# Changes to a nanobody designed against a Pedobacter VRR-NUC protein

The starting design is a 126-residue nanobody (VHH) that has no reliably predicted position on its target, a VRR-NUC domain-containing protein from Pedobacter. All structures and outcomes here are computed predictions, untested by experiment.

Target sequence: MPLEQPLTFTSEAAMQAAVFQYFWNNHPVTRRRIFHVPNGGSRNKIEAVQLRAQGVVKGITDLICLGDKGFFAIELKVNGGVVSTEQKEIHSLWRSLGHKVYVCWSYEETVEVINKEFNLC

Starting nanobody: QVQLVESGGGLVQAGGSLRLSCAVSGRFFDTLPMGWFRQAPGKEREFVAGITSSGRTTYVADSAKGRFTISRDNAKNSVYLQMDSLKPEDTALYYCAAGRDIPPSSYSRPEEYDYWGQGTQVTVSS

Modelled complex:
């Protein structure tokens, strides 16, 4: 359940972890149906080339979700965050293929979207 | 691809109420942030209210605070503007608008919205 007062996060990674842990712990039906696909994080140029060759794609949403009605994707932003050009291109492509893509700027909004898509609460 | 149709406008006396509706066609209404804007003759289009795709957070212009309430019904693909305590200054053509990926600080900016309705006229008599 979302908290009565909003949670404030300074990093997307912290918000992502909180969302993931909330559903893993409180809604077992969502386990293995909500996950993160790494979309960067290379420490050096050689490693970055190797990761791209292995299929890491810049701009992929933070969370991939397999809901009851199919795939949906969630991009997380903290306060002040904006959607990058690479992210907009991926979002546009996936939407054109008939998939739902959400951009959420808070923990509570993200939880509400996932609850709705999984018909929880 | 998204089409918006406003309804519910009309003539009302000052102090009265109106409820505007915006029917949204197209796919994935529940992923679209939505807003209401208005334009009086000879004036620039101004923000009235906005609502996140989930409906959790709303934004209301200072001129409408405490009087207007934005809401959405994702099962009916509709957005509403409840307008109470209407004033003659509220007389305007009211537009429903939909965007994609609008940052919270940017809901009042018309350039963030990609789809617009044709508007519904609200006239408040003194």
């Amino acid at each position: 359940m979302p908290l009565e007062q909003p949670l404030t996060f300074t990093s997307e990674a912290a918000m992502q972890a909180a969302v993931f842990q909330y559903f893993w712990n409180n809604h077992p039906v969502t386990r293995r149906r909500i996950f993160h696909v790494p979309n960067g994080g290379s420490r050096n140029k050689i490693e970055a080339v190797q990761l791209r060759a292995q299929g890491v794609v810049k701009g992929i949403t933070d969370l991939i979700c397999l809901g009851d009605k199919g795939f949906f994707a969630i991009e997380l932003k903290v306060n002040g965050g904006v959607v990058s050009t690479e992210q907009k291109e991926i979002h546009s492509l996936w939407r054109s293929l008939g998939h739902k893509v959400y951009v959420c700027w808070s923990y509570e909004e993200t939880v509400e979207v996932i609850n709705k898509e999984f018909n929880l609460c | 691809q998204v089409q918006l149709v406003e309804s519910g406008g009309g003539l009302v006396q000052a102090g009265g109420s109106l409820r505007l509706s915006c029917a949204v066609s197209g796919r994935f209404f529940d992923t679209l942030p939505m807003g209401w804007f208005r334009q009086a003759p000879g004036k620039e289009r101004e923000f009235v209210a906005g609502i996140t795709s989930s409906g959790r957070t709303t934004y209301v212009a200072d001129s409408a605070k405490g009087r207007f309430t934005i809401s959405r019904d994702n099962a009916k693909n509709s957005v509403y503007l409840q307008m109470d305590s209407l004033k003659p200054e509220d007389t305007a053509l009211y537009y429903c608008a939909a965007g994609r990926d609008i940052p919270p600080s940017s809901y009042s900016r018309p350039e963030e919205y990609d789809y617009w309705g044709q508007g519904t006229q609200v006239t408040v008599s003194s």

Residues are numbered sequentially along each chain, not by an antibody scheme. Each round alters the binding loops (CDRs) of the incumbent, the best design so far, and is judged against it. Changes are carried forward only when they produce a new incumbent.

## Round 1: p.Ser54Thr

Binder Ser54, in CDR2, has no assignable partner when it becomes threonine. The change is predicted to be harmless but brings no gain. Threonine keeps the hydroxyl and adds a methyl group, and the binder's placement stays uncertain.

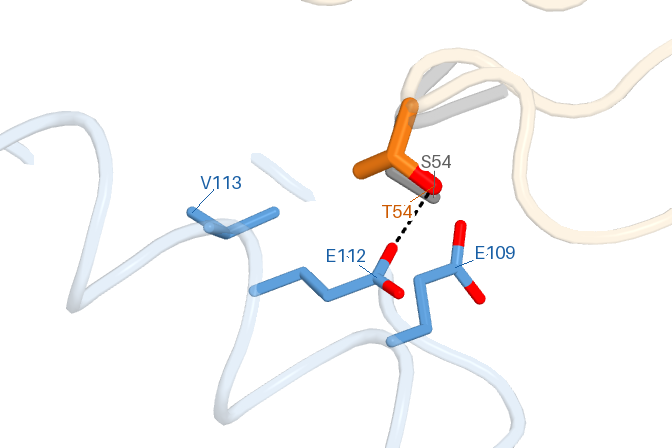
The p.Ser54Thr change, with the old side chain gray, the new one orange, and target Glu109, Glu112 and Val113 blue. Here and below, any dashes link polar atoms that lie close in one sampled model; the discussion ignores those that don't recur across predictions.

## Round 2: p.Asp30Tyr

In CDR1, tyrosine replaces Asp30, whose contacts are likewise undefined. Computed binding goes down. Either the lost charge or the added bulk could be responsible, but there is no dependable structure to decide between them.

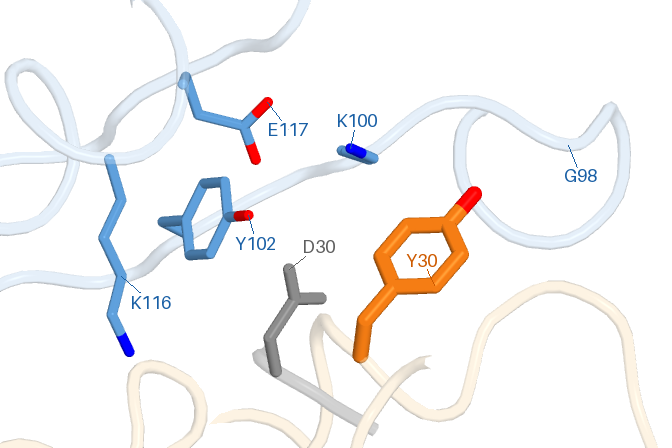
The p.Asp30Tyr change with target Lys100, Tyr102, Lys116 and Glu117.

## Round 3: p.Pro103Ala

Pro103, a CDR3 residue without established contacts, becomes alanine. This is expected to hurt. Proline restricts the backbone, so its removal may loosen the loop, although the complex is too uncertain to show this.

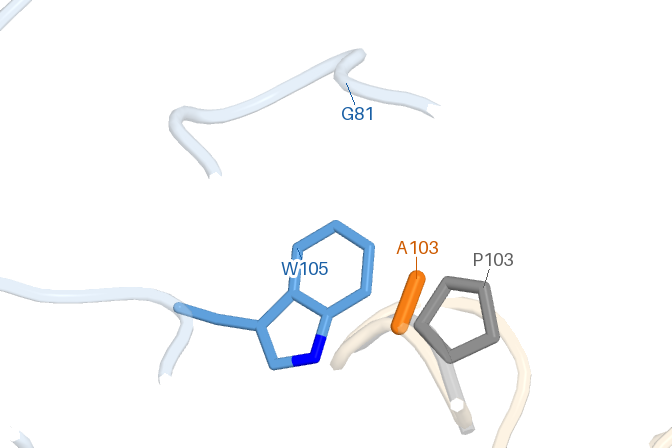
The p.Pro103Ala change with target Gly81 and Trp105.

## Round 4: p.Phe28Arg

Arginine replaces Phe28 in CDR1, again with no known partner. The variant is less likely to bind, by the model. Its placement is unresolved, so a preference for a nonpolar side chain here is only a tentative inference.

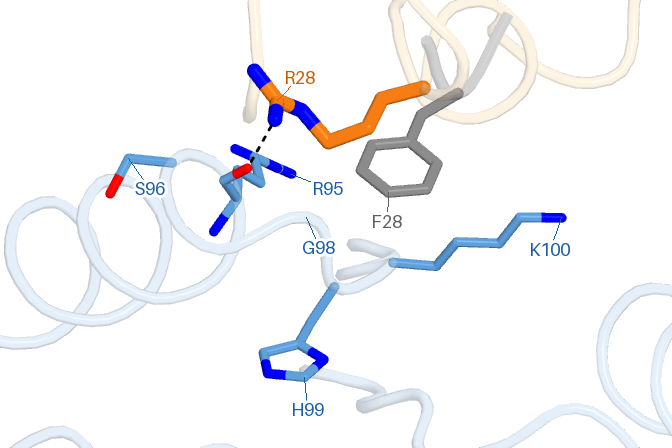
The p.Phe28Arg change with target Arg95, Gly98, His99 and Lys100.

## Round 5: p.Ile102Leu

Ile102 of CDR3, whose surroundings are undetermined, becomes its isomer leucine. Computed binding holds level. Moving the branch point preserves size and hydrophobicity, and the nanobody still finds no settled site.

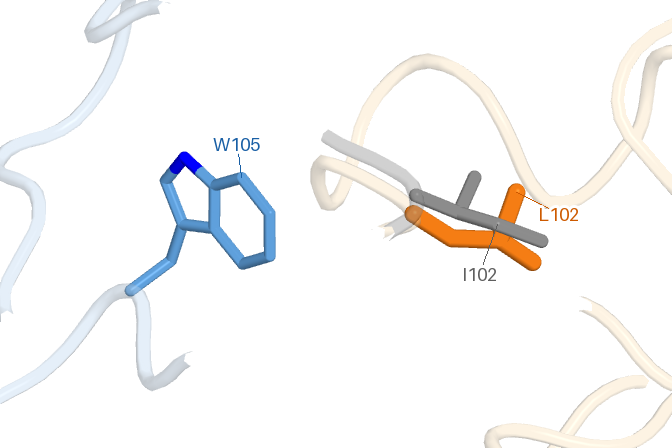
The p.Ile102Leu change with target Trp105.

## Round 6: p.Arg27Thr

Threonine replaces the long, positive Arg27 of CDR1, for which no contacts can be trusted. The change is predicted to be harmful. No reliable complex emerges to explain why, and the starting design remains the incumbent.

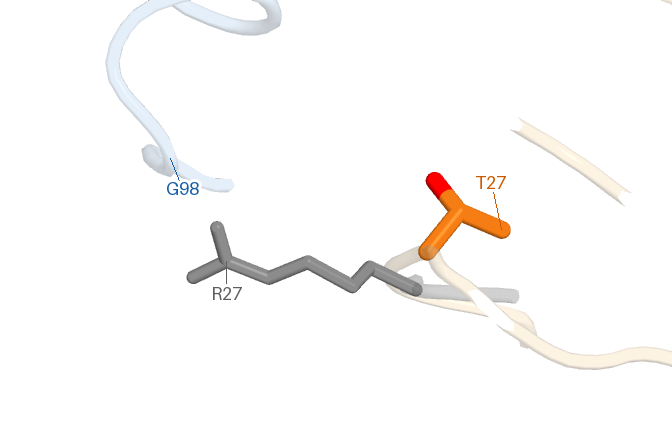
The p.Arg27Thr change with target Gly98.

## Round 7: p.Phe28Met/p.Asp101Tyr

Phe28 in CDR1 becomes methionine and Asp101 in CDR3 becomes tyrosine, neither having had defined partners. The modelled interface improves, and both changes enter the new incumbent.

The nanobody now occupies a definite site. Its Met28 lies against target Arg95, Gly98 and His99. Its Tyr101 rests on target Val83, Lys88 and Val103 and hydrogen-bonds to His91 and Arg95. Tyrosine plausibly suits this mixed patch by offering a ring for packing and a hydroxyl for polar partners, but this round alone cannot divide the credit.

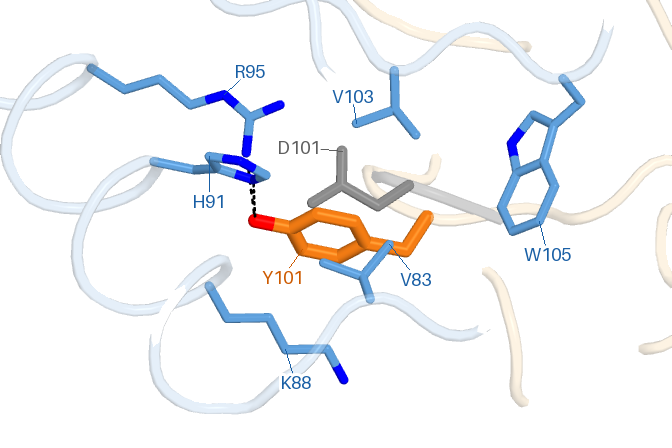
The p.Asp101Tyr change with target Val83, Lys88, His91, Arg95 and Val103.

## Round 8: p.Met28Phe/p.Pro103Ala

Binder Met28, against target Arg95, Gly98 and His99, reverts to phenylalanine, while binder Pro103, against target Trp105, becomes alanine. Together they are predicted to be harmless, and the incumbent stands.

Both new residues keep those contacts, and Phe28 also reaches target Lys100. This variant differs from the poorer design of round 3 only by Tyr101, which points to that tyrosine as the main source of the gain in round 7. With it in place, Pro103 may matter less.

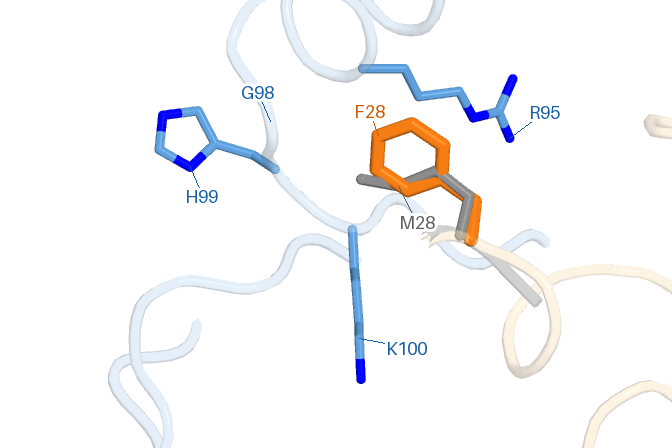
The p.Met28Phe change with target Arg95, Gly98, His99 and Lys100.

## Round 9: p.Ser53Leu

Leucine replaces CDR2 Ser53, which only grazes target Tyr102, Glu109 and Val113. Computed binding goes up, and Leu53 is carried forward.

The leucine sits against target Tyr102 and Glu109, and its backbone hydrogen-bonds to the latter. Binder Asp30 gains packing and a hydrogen bond with target Tyr102, plus a salt bridge to Lys116. Binder Ser54 gives up packing with target Glu112 and a backbone hydrogen bond to Lys116. Leucine probably fills space that serine left open, though the rearranged contacts may contribute too.

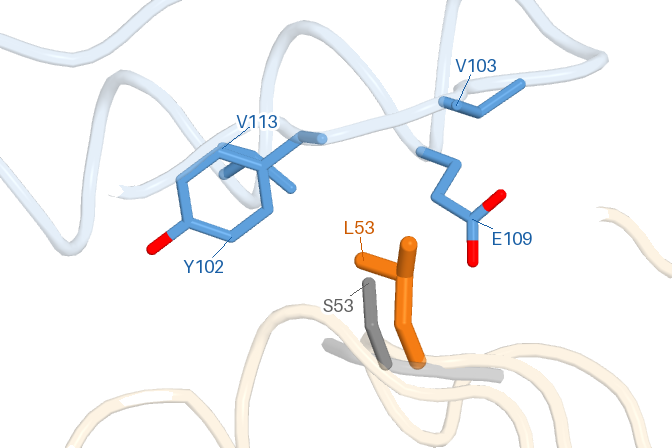
The p.Ser53Leu change with target Tyr102, Glu109 and Val113.

## Round 10: p.Leu53Tyr/p.Pro104Val

Binder Leu53, beside target Tyr102 and Glu109, becomes tyrosine, and CDR3 Pro104, resting on target Trp105, becomes valine. The modelled interface deteriorates sharply. The nanobody can no longer be placed with confidence. Tyrosine may be too large, or valine may disturb a loop shaped by proline, but the two effects cannot be separated.

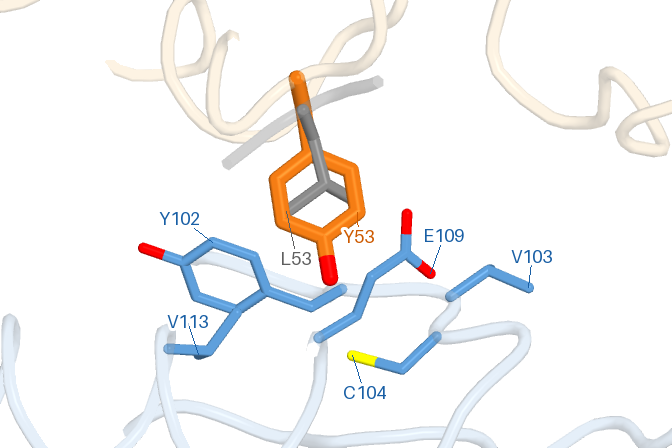
The p.Leu53Tyr change with target Tyr102, Glu109 and Val113.

## Round 11: p.Arg100Tyr

Tyrosine replaces CDR3 Arg100, which lies against target Arg95 with their positive charges close together. The change is expected to help and joins the incumbent.

Binder Tyr100 keeps the contact with target Arg95 but carries no charge. Relief of repulsion is the likely benefit, apparently outweighing the loss of packing between binder Asp30 and target Tyr102, and between binder Tyr101 and target His91.

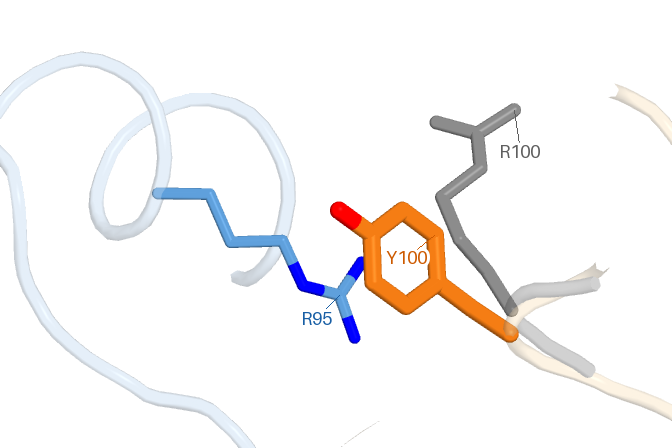
The p.Arg100Tyr change with target Arg95.

## Round 12: p.Arg56Leu/p.Ile102Leu

Arg56 in CDR2 contacts target Glu108 and Glu112, forming a salt bridge with the latter, while binder Ile102 just brushes target Trp105. Both become leucine. Computed binding is essentially unchanged, so neither is retained.

Leu56 still meets both glutamates, without the salt bridge, and Leu102 stays marginal. Binder Ser54 regains packing with target Glu112. Binder Asp30 trades its hydrogen bond to target Tyr102 for packing, and loses its Lys100 packing and Lys116 salt bridge. These polar links seem dispensable, or else the new packing compensates.

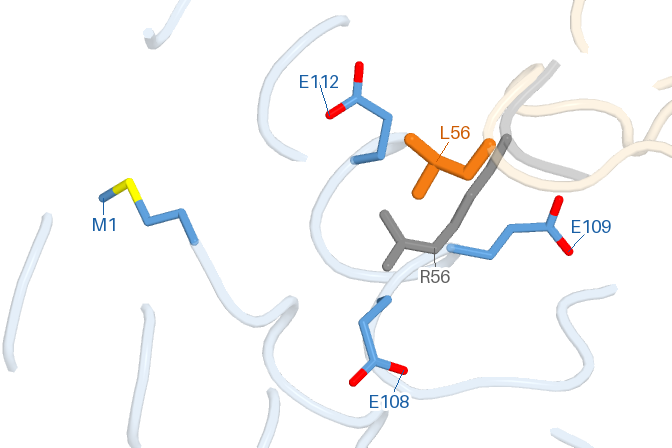
The p.Arg56Leu change with target Glu108, Glu109 and Glu112.

## Round 13: p.Glu111Lys

Binder Glu111, in CDR3, makes no lasting target contact and becomes lysine. By the model, the variant is about as likely to bind, and the incumbent stays. Lysine also finds no steady partner, which probably explains why reversing the charge matters so little.

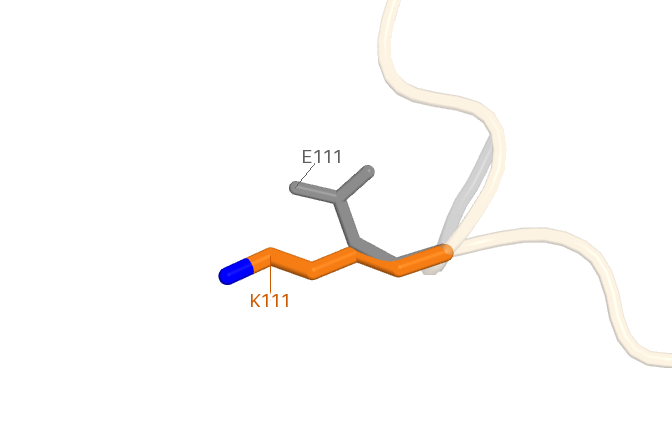
The p.Glu111Lys change, with no target residue near enough to draw.

## Round 14: p.Thr31Glu/p.Leu53His

Thr31 of CDR1, lying along target Lys100, Val101 and Tyr102, becomes glutamate. Binder Leu53, against target Tyr102 and Glu109, becomes histidine. The pair is predicted to be harmful.

Glu31 keeps its neighbours and adds a salt bridge to target Arg95 and a hydrogen bond to the Val101 backbone. His53 hydrogen-bonds to the target Val103 backbone and still meets Glu109, but leaves Tyr102. Binder Met28 and Asp30 both lose packing with target Lys100, and Met28 also parts from His99. The new polar bonds may not repay the lost packing and the cost of shedding water, though neither change can be blamed alone.

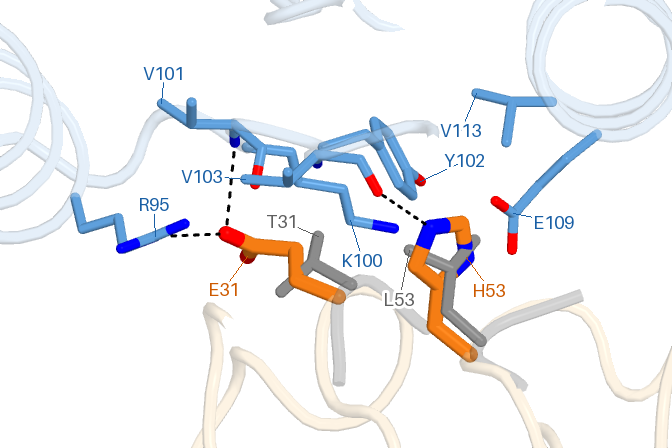
The p.Thr31Glu/p.Leu53His changes with target Arg95, Val101, Tyr102, Val103 and Glu109.

## Round 15: p.Thr31Leu

Binder Thr31, against the same target stretch from Lys100 to Tyr102, now becomes leucine. Computed binding falls steeply.

Leu31 touches target Lys100 and Tyr102 but not Val101. Binder Met28 loses target His99, while binder Asp30 loses its hydrogen bond to target Tyr102 and is no longer near the like-charged Glu117. A larger, wholly nonpolar side chain probably keeps CDR1 from seating closely on this strand.

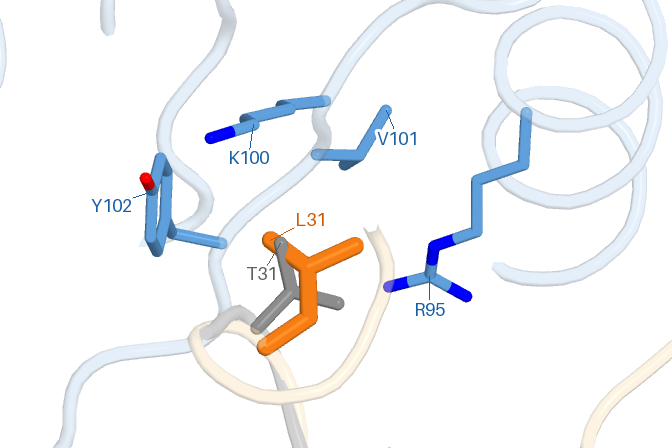
The p.Thr31Leu change with target Lys100, Val101 and Tyr102.

## Round 16: p.Ser54Arg

Arginine replaces binder Ser54, which touches target Glu109 and hydrogen-bonds to it and Glu112. The predicted effect is neutral, and serine stays. Arg54 lies instead against target Val113 and Lys116, and binder Asp30 loses its salt bridge to that lysine. New packing may roughly balance the lost polar contacts.

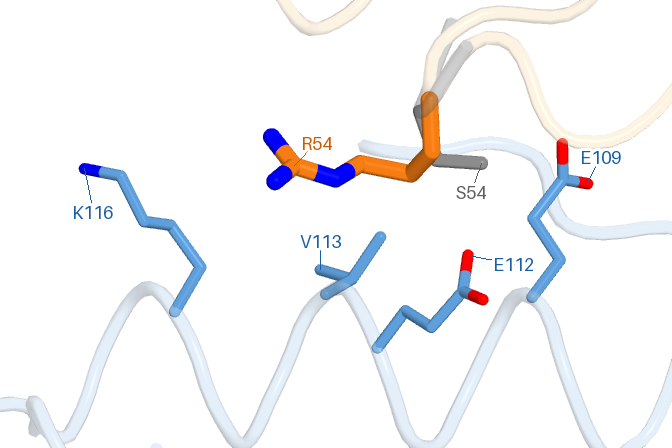
The p.Ser54Arg change with target Glu109, Glu112, Val113 and Lys116.

## Round 17: p.Ile102Trp

Binder Ile102, in glancing contact with target Trp105, becomes tryptophan. The result is far less likely to bind, by the model.

Trp102 makes no closer contact. Binder Asp30 loses packing with target Lys100, but that was tolerated in round 12, so the contacts do not explain the drop. Since leucine is accepted here, the bulkier ring may distort CDR3 itself.

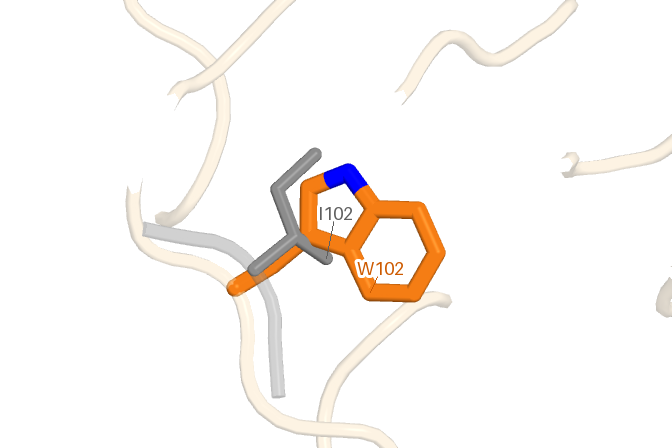
The p.Ile102Trp change, with no target residue close enough to show.

## The final design: p.Phe28Met/p.Ser53Leu/p.Arg100Tyr/p.Asp101Tyr

The best design overall is the incumbent from round 11. Its interface is confidently modelled, and it is predicted to be far more likely to bind than the start.

Final nanobody: QVQLVESGGGLVQAGGSLRLSCAVSGRMFDTLPMGWFRQAPGKEREFVAGITLSGRTTYVADSAKGRFTISRDNAKNSVYLQMDSLKPEDTALYYCAAGYYIPPSSYSRPEEYDYWGQGTQVTVSS

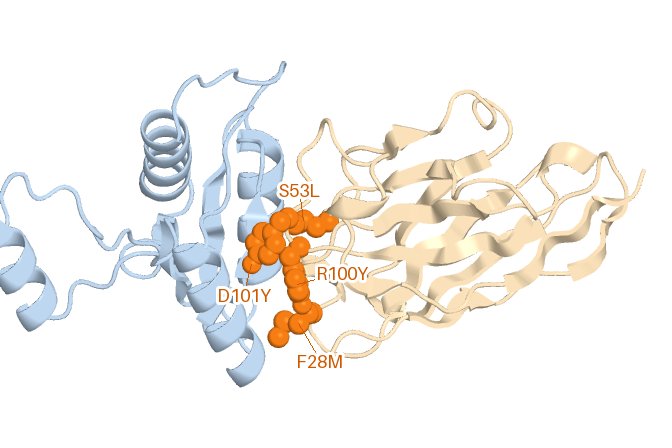
The final complex, with the target pale blue, the binder pale orange, and side chains that differ from the start as orange spheres.

## What the predictions favor

The predictions favor an interface anchored by tyrosine at binder position 101, combining nonpolar packing with hydrogen bonds to target His91 and Arg95. At binder position 100, also facing Arg95, they prefer neutral tyrosine to arginine. Binder Pro103 and Pro104 rest on target Trp105.

In CDR1, they favor nonpolar methionine or phenylalanine at 28 and compact threonine at 31. Binder Asp30, paired with target Lys100 and Lys116, and binder Arg27, hydrogen-bonded to the target Gly98 backbone, appear worth keeping. In CDR2, they favor leucine at 53 against target Tyr102 and Glu109, while 54 and 56 tolerate other side chains.

They argue against leucine at binder position 31, tryptophan at 102 and arginine at 28. Less certainly, because the changes came in pairs, they discourage glutamate at 31, polar rings at 53 and valine at 104. Added hydrogen bonds and salt bridges are not expected to help here when they cost existing packing.